# Minibinder variants against a CZB domain-containing protein

The starting design is a 65-residue minibinder that rests its second and third helices and its C-terminal tail against a CZB domain-containing protein from Sulfurimonadaceae.

Target: MFKANGYKTVFRQEVHTEFASEKECRLGKWYDNGIGYEKFSKCPSYTKMAAPHKEVHESIKKAVECVEKGTCTQESQNVMTYFNQAEEASKHVIEILTQLLKEEKNLRHSL

Starting design: SIIRELIDFVIYKLRKKGASDETIEYVTSTVKSALEIAESNKKFRKLSLKLIKPFVRSFINSDNF

Predicted starting complex, target first:
């Protein structure tokens, strides 16, 4: 819901939700201390997820800064760029998650 | 209405991708609110309309974190 809350913040021009760090969101907890760590931490691609995951959070935080400043119409192109960066980074996270499923399956079947 | 037709199309796309009823309600209520704000607030109309498509796509193509 973190990325969705970014869009809603701009739609409403109101800050109602605090934006958690990448370590405090559901995916971050899953990665650091959750089932994700337990099942996937030995996978070659596991550590690759941190950078694009952080980029999603940072890009969304930047995209919504204009709301508190009241500058979103003046910064409209920057806002669109930050959301686009978040979407591209999110695609990268999903690609890595998909790769982890394949790698975990291969590790289970190896001797 | 145009808004109703857009909402029905969004519902159709989300159901085709296997979205839950809870997800469909969340996305459609958010889009409806965004469209109503865009209709009543000329200052932000252009930006809000530009953001609806990527917002909906994020639920079709990837999970929100």
């Amino acid at each position: 819901m973190f990325k969705a809350n970014g869009y809603k913040t701009v739609f409403r021009q109101e800050v109602h939700t605090e934006f958690a760090s990448e370590k405090e969101c559901r995916l971050g907890k899953w990665y650091d201390n959750g089932i994700g760590y337990e099942k996937f931490s030995k996978c070659p691609s596991y550590t690759k997820m941190a950078a694009p995951h952080k980029e999603v959070h940072e890009s969304i935080k930047k995209a919504v800064e204009c709301v508190e400043k009241g500058t979103c119409t003046q910064e409209s192109q920057n806002v669109m760029t930050y959301f686009n960066q978040a979407e591209e980074a999110s695609k990268h996270v999903i690609e890595i998650l998909t790769q982890l499923l394949k790698e975990e399956k291969n590790l289970r079947h190896s001797l | 209405s145009i808004i109703r037709e857009l909402i029905d199309f969004v519902i159709y796309k989300l159901r085709k991708k296997g979205a839950s009823d809870e997800t469909i309600e969340y996305v459609t209520s958010t889009v409806k609110s965004a469209l109503e704000i865009a209709e009543s607030n000329k200052k932000f109309r252009k930006l809000s309309l530009k953001l609806i498509k990527p917002f909906v796509r994020s639920f079709i193509n990837s999970d929100n974190f």

Binder helix 2 runs past target Ala4, Lys8, Phe11 and Arg12. Helix 3 covers a largely hydrophobic surface including target Tyr7, Val10, Phe11, Met80 and Phe83, and the tail reaches target Leu27, Val93 and Ile94.

All structures and binding changes here are computed predictions, not measurements. Each variant adds binder mutations to the best design so far, called the reference, and is compared with it.

## 1. Position 64

This variant has tyrosine in place of Asn64, a tail residue that touches target Lys3 and Ala4 and hydrogen bonds to the latter's backbone. It looks like a worse binder than the reference in the prediction, and is set aside. No reliable pose emerges. The ring may be too bulky for a spot that accommodates a small amide.

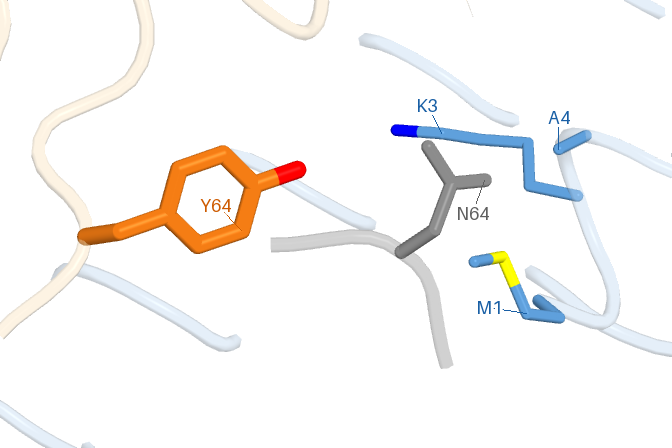
Tyrosine in place of Asn64, overlaid on the earlier pose near target Met1, Lys3 and Ala4, with the old side chain gray, the new one orange and target residues blue. Only one of the repeated predictions is pictured each time, with dashes for its possible hydrogen bonds; a bond that most other predictions lack is treated as absent in the text.

## 2. Position 44

Helix 3 receives leucine in place of Phe44, which lies against target Gln13 and Thr73. Given this mutation, the model expects improved binding, and the variant becomes the reference. Leu44 touches target Gln13 and Cys72, while binder Tyr26 and Ser33 gain hydrogen bonds to target Asn5 and Arg12. A few packing contacts are lost, but the smaller side chain may let the helices settle more comfortably.

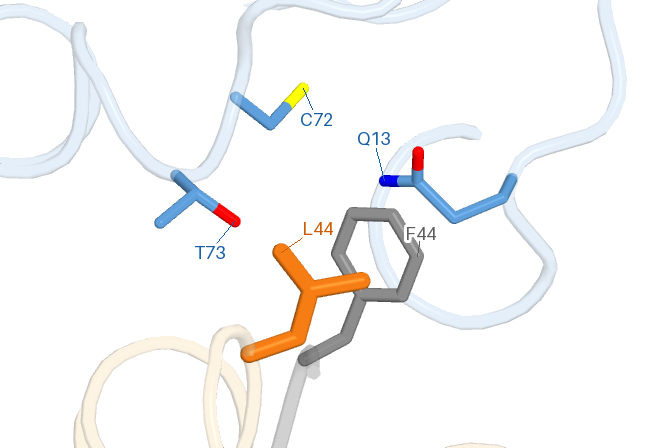
Leucine in place of Phe44, with target Gln13, Cys72 and Thr73.

## 3. Positions 51, 55 and 63

The mutations are phenylalanine in place of Leu51, leucine in place of Phe55 and glutamate in place of Asp63. Leu51 nestles among target Tyr7, Val10, Phe11, Met80 and Phe83; Phe55 covers target Ala4, Tyr7 and Phe11; Asp63 forms a salt bridge with target Lys3. The model estimates that the trio greatly diminishes binding, and it yields no dependable complex. Exchanging the two hydrophobic shapes may spoil their fit, though the glutamate could also contribute.

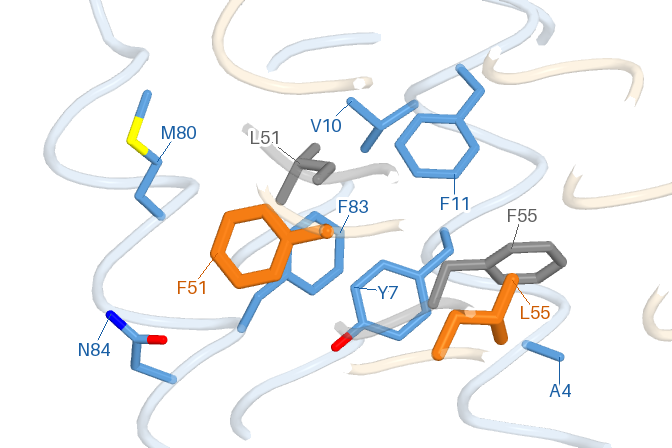
Phenylalanine in place of Leu51 and leucine in place of Phe55, with target residues including Tyr7, Phe11 and Met80.

## 4. Position 10

Helix 1 takes isoleucine in place of the binder's Val10, which has no consistent contact with the target. The mutation is predicted to be neutral for binding, so the reference stays. Ile10 also stays clear of the target, which probably explains why the extra carbon matters so little.

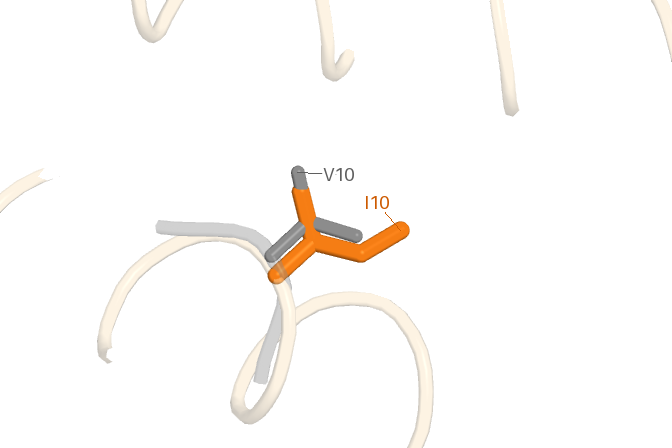
Isoleucine in place of binder Val10, with no target residue near enough to draw.

## 5. Positions 26 and 51

Here the binder has glutamine in place of Tyr26 and proline in place of Leu51. Tyr26 contacts target Met1, Ala4, Asn5 and Lys8, while Leu51 fills the hydrophobic patch. The pair is predicted to render the binder far less potent, and its placement becomes uncertain. Proline may distort helix 3, and glutamine lacks the ring's broad packing surface.

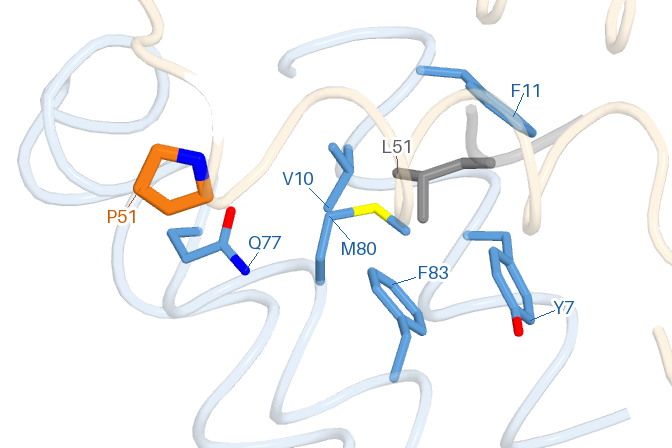
Proline in place of Leu51, overlaid on the earlier pose among target residues including Tyr7, Phe11 and Met80.

## 6. Positions 50, 62 and 65

This variant combines valine in place of Lys50, isoleucine in place of Ser62 and valine in place of Phe65. Lys50 leans on target Met80, Ser62 has no regular partner, and Phe65 sits among target Leu27, Ser90, Val93 and Ile94. The modelled variant looks like a much worse binder than the reference and has no trustworthy pose. Valine may be too short at either contact, but the effects cannot be separated.

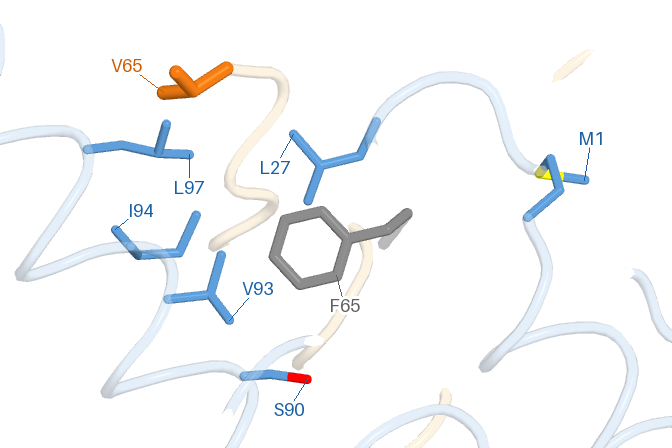
Valine in place of Phe65, overlaid on the earlier pose near target residues including Leu27, Val93 and Ile94.

## 7. Positions 37 and 54

The binder gets valine in place of Ile37, which grazes target Phe11, and arginine in place of Pro54, which touches target Tyr7. Given both, the model expects sharply diminished binding. It cannot place the binder with confidence, so contacts offer no explanation. A long, charged side chain may be awkward beside the hydrophobic patch.

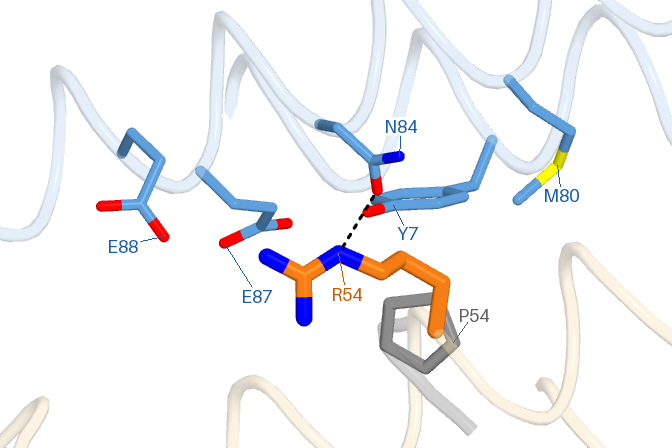
Arginine in place of Pro54, with target residues including Tyr7, Met80 and Glu87.

## 8. Positions 26 and 52

The mutations are isoleucine in place of Tyr26, which lies along the start of the target's first helix, and tryptophan in place of Ile52, which touches target Phe11. The model estimates that they greatly weaken binding, with no convincing docked structure. Isoleucine lacks tyrosine's reach, and tryptophan could crowd the space beside target Phe11.

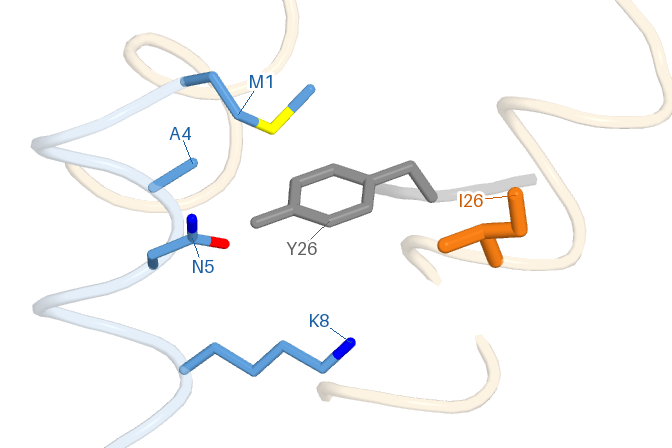
Isoleucine in place of Tyr26, with target Met1, Ala4, Asn5 and Lys8.

## 9. Positions 51 and 55

This variant has methionine in place of Leu51 and tryptophan in place of Phe55, both of which contact target Tyr7 and Phe11. The combination is predicted to be unfavorable for binding. Both new residues keep the old partners, and Trp55 adds target Lys8, but binder Tyr26 loses target Ala4, Asn5 and Lys8. The larger ring may be displacing its neighbor.

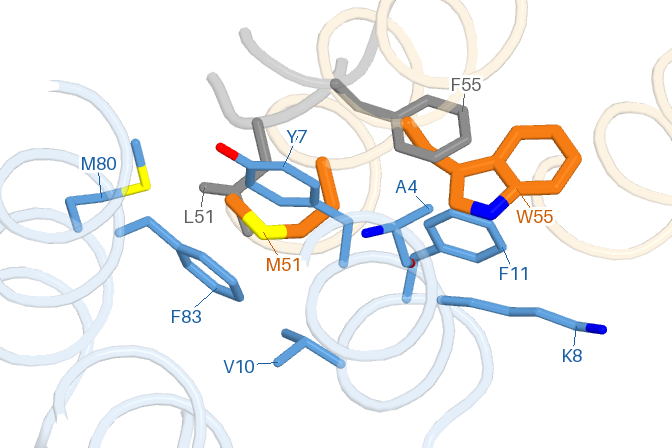
Methionine in place of Leu51 and tryptophan in place of Phe55, with target residues including Tyr7, Lys8 and Phe11.

## 10. Positions 60 and 65

The binder takes leucine in place of Ile60, which has no lasting target contact, and isoleucine in place of Phe65, which occupies the pocket by target Leu27 and Ile94. The pair is predicted to render the binder more potent, and this becomes the reference.

Ile65 keeps the same packing partners, while its backbone hydrogen bonding moves from target Met1 and Phe2 to Lys3. Binder Asn64 releases target Ala4. The tail may sit better this way, although Leu60, still off the interface, could help indirectly.

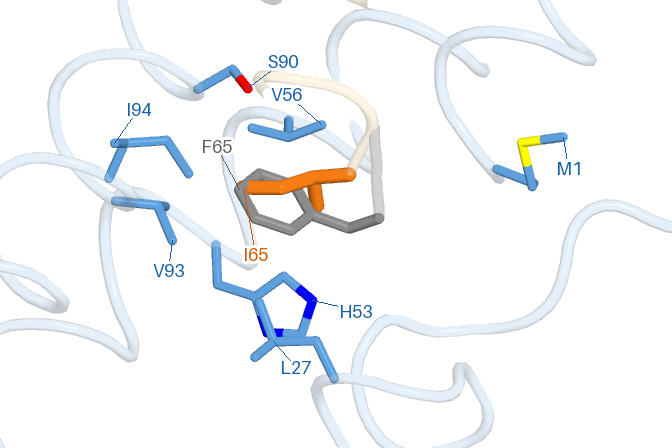
Isoleucine in place of Phe65, with target residues including Leu27, Ser90, Val93 and Ile94.

## 11. Positions 33, 43 and 59

The mutations are asparagine in place of Ser33, arginine in place of Lys43 and serine in place of Phe59. The old residues respectively contact target Arg12, Thr73, and Met1 with Ala4. In the prediction, this variant looks like a worse binder than the reference. Asn33 retains the hydrogen bond to target Arg12, but Arg43 only brushes the target and Ser59 loses touch. Reduced packing is a plausible cause.

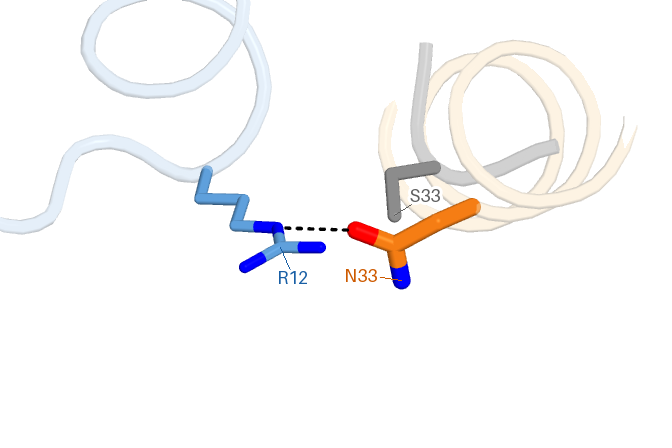
Asparagine in place of Ser33, with target Arg12.

## 12. Positions 26 and 52

This variant pairs isoleucine in place of Tyr26, whose hydroxyl can bond to target Asn5, with leucine in place of Ile52, beside target Phe11. Given these mutations, the model expects greatly diminished binding and finds no reliable pose. Since the change at 52 is mild, suspicion falls on losing Tyr26, though that is never tested alone.

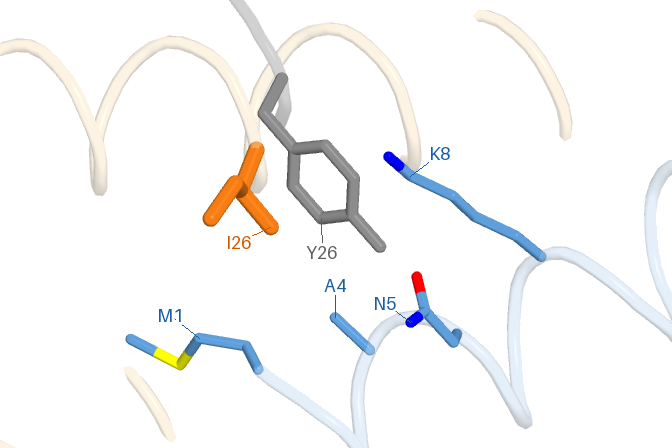
Isoleucine in place of Tyr26, near target Met1, Ala4, Asn5 and Lys8.

## 13. Positions 30 and 59

The binder has serine in place of Thr30, which rests on target Lys8 and Phe11, and methionine in place of Phe59, which covers target Met1 and Ala4. The model estimates a large loss of binding. Ser30 hardly reaches its partners, Met59 keeps only target Ala4, and binder Asp63 loses its salt bridge. New hydrogen bonds from binder Ser58 to target Lys3 and Glu87 apparently cannot compensate.

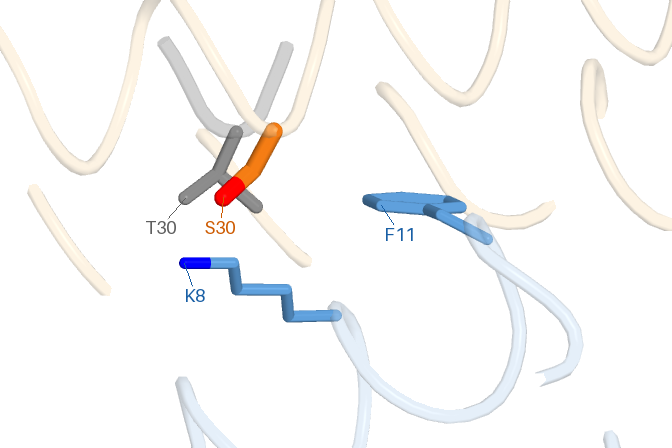
Serine in place of Thr30, with target Lys8 and Phe11.

## 14. Position 54

The sole mutation is leucine in place of Pro54, which touches only target Tyr7. It is predicted to be unfavorable for binding. Leu54 extends to target Phe83, Asn84 and Glu87, but binder Tyr26 and Ser33 lose their hydrogen bonds to target Asn5 and Arg12. The added bulk may shift the binder at some cost to helix 2.

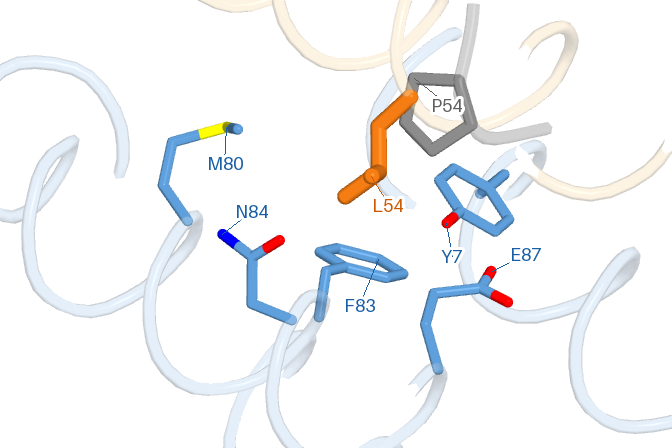
Leucine in place of Pro54, with target Tyr7, Met80, Phe83, Asn84 and Glu87.

## 15. Positions 51 and 65

This variant has alanine in place of Leu51, at the center of the hydrophobic patch, and tyrosine in place of Ile65, in the tail's pocket. The pair is predicted to render the binder far less potent, leaving its position unresolved. Alanine probably leaves a cavity, while tyrosine may force a hydroxyl into mostly nonpolar surroundings.

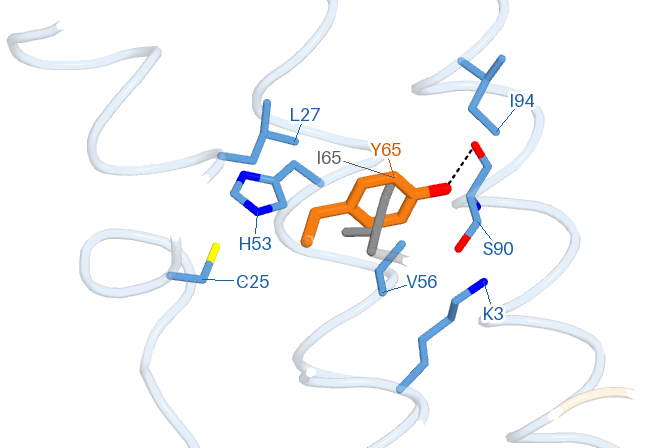
Tyrosine in place of Ile65, with target residues including Leu27, His53, Val56 and Ile94.

## 16. Positions 54 and 59

The mutations are glutamine in place of Pro54, next to target Tyr7, and threonine in place of Phe59, over target Met1 and Ala4. The computed variant looks like a much worse binder than the reference. Gln54 hydrogen bonds to target Tyr7 and Asn84, but Thr59 has no steady partner and binder Phe55 leaves target Phe11. The polar gains seem a poor trade for hydrophobic packing.

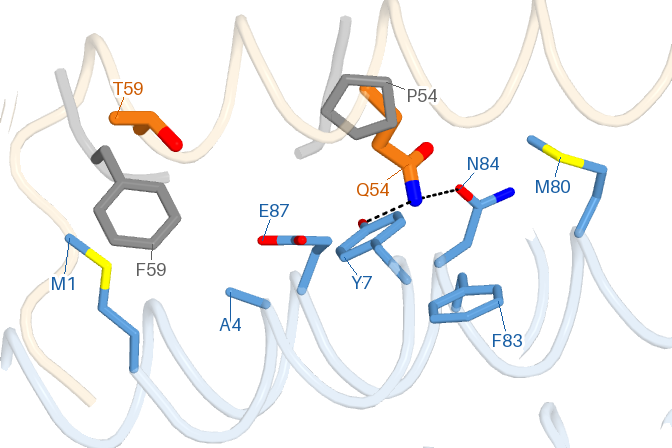
Glutamine in place of Pro54 and threonine in place of Phe59, with target residues including Ala4, Tyr7 and Asn84.

## 17. Positions 33, 37 and 54

This variant combines aspartate in place of Ser33, threonine in place of Ile37 and leucine in place of Pro54. Ser33 hydrogen bonds to target Arg12, Ile37 skims target Phe11, and Pro54 touches target Tyr7. Given all three, the model expects greatly improved binding, and the variant becomes the reference.

Leu54 now lies on target Tyr7, Met80 and Phe83, Thr37 meets target Arg12, and binder Ser48 gains target Phe11. Asp33 only grazes target Arg12, so any benefit from its charge would be a looser attraction than a salt bridge. Because Leu54 alone is predicted to hurt, the helix 2 mutations seem necessary for the gain, perhaps by letting the leucine settle onto nonpolar partners.

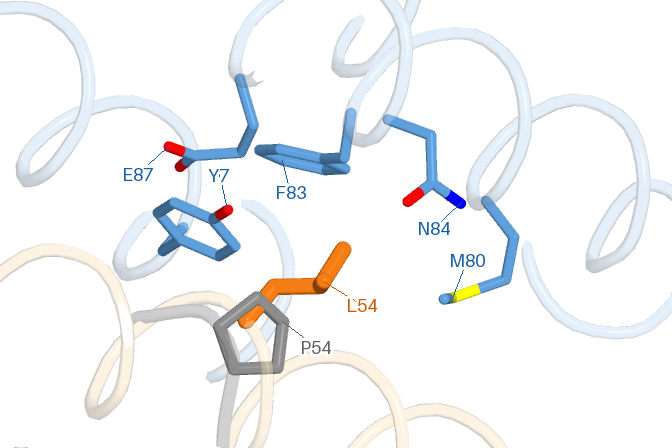
Leucine in place of Pro54, shown with target Tyr7, Met80, Phe83, Asn84 and Glu87.

## The resulting design and what the target favors

Variant 17 is the best overall, with a confidently modelled interface and far better predicted binding than the start. It carries forward Asp33, Thr37, Leu44, Leu54, Leu60 and Ile65.

Final design: SIIRELIDFVIYKLRKKGASDETIEYVTSTVKDALETAESNKKLRKLSLKLIKLFVRSFLNSDNI

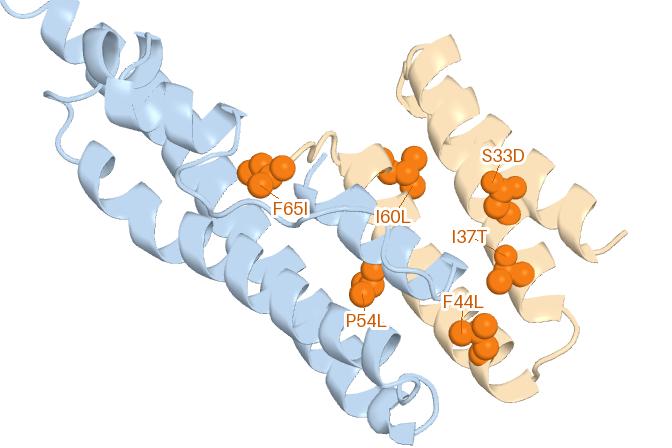
The final complex, with the target pale blue, the binder pale orange and side chains that differ from the start as orange spheres.

The predictions favor closely fitted hydrophobic residues over target Tyr7, Phe11, Met80 and Phe83: binder Leu51 and Phe55, supported by Leu47 and Ile52. Leucine is preferred to phenylalanine at 44, and is favored at 54 only alongside Asp33 and Thr37, near target Arg12. Helix 2 does best with Tyr26 and Thr30 along the target's first helix. In the tail, the favored arrangement keeps Asn64, pairs Asp63 with target Lys3, and sets isoleucine at 65 against target Val93 and Ile94.

The predictions argue against tyrosine at 64 and against trading hydrophobic packing for extra hydrogen bonds. Every variant replacing binder Tyr26, Leu51, Phe55 or Phe59 also fares worse, though always alongside other mutations, so these residues are safest left as they are.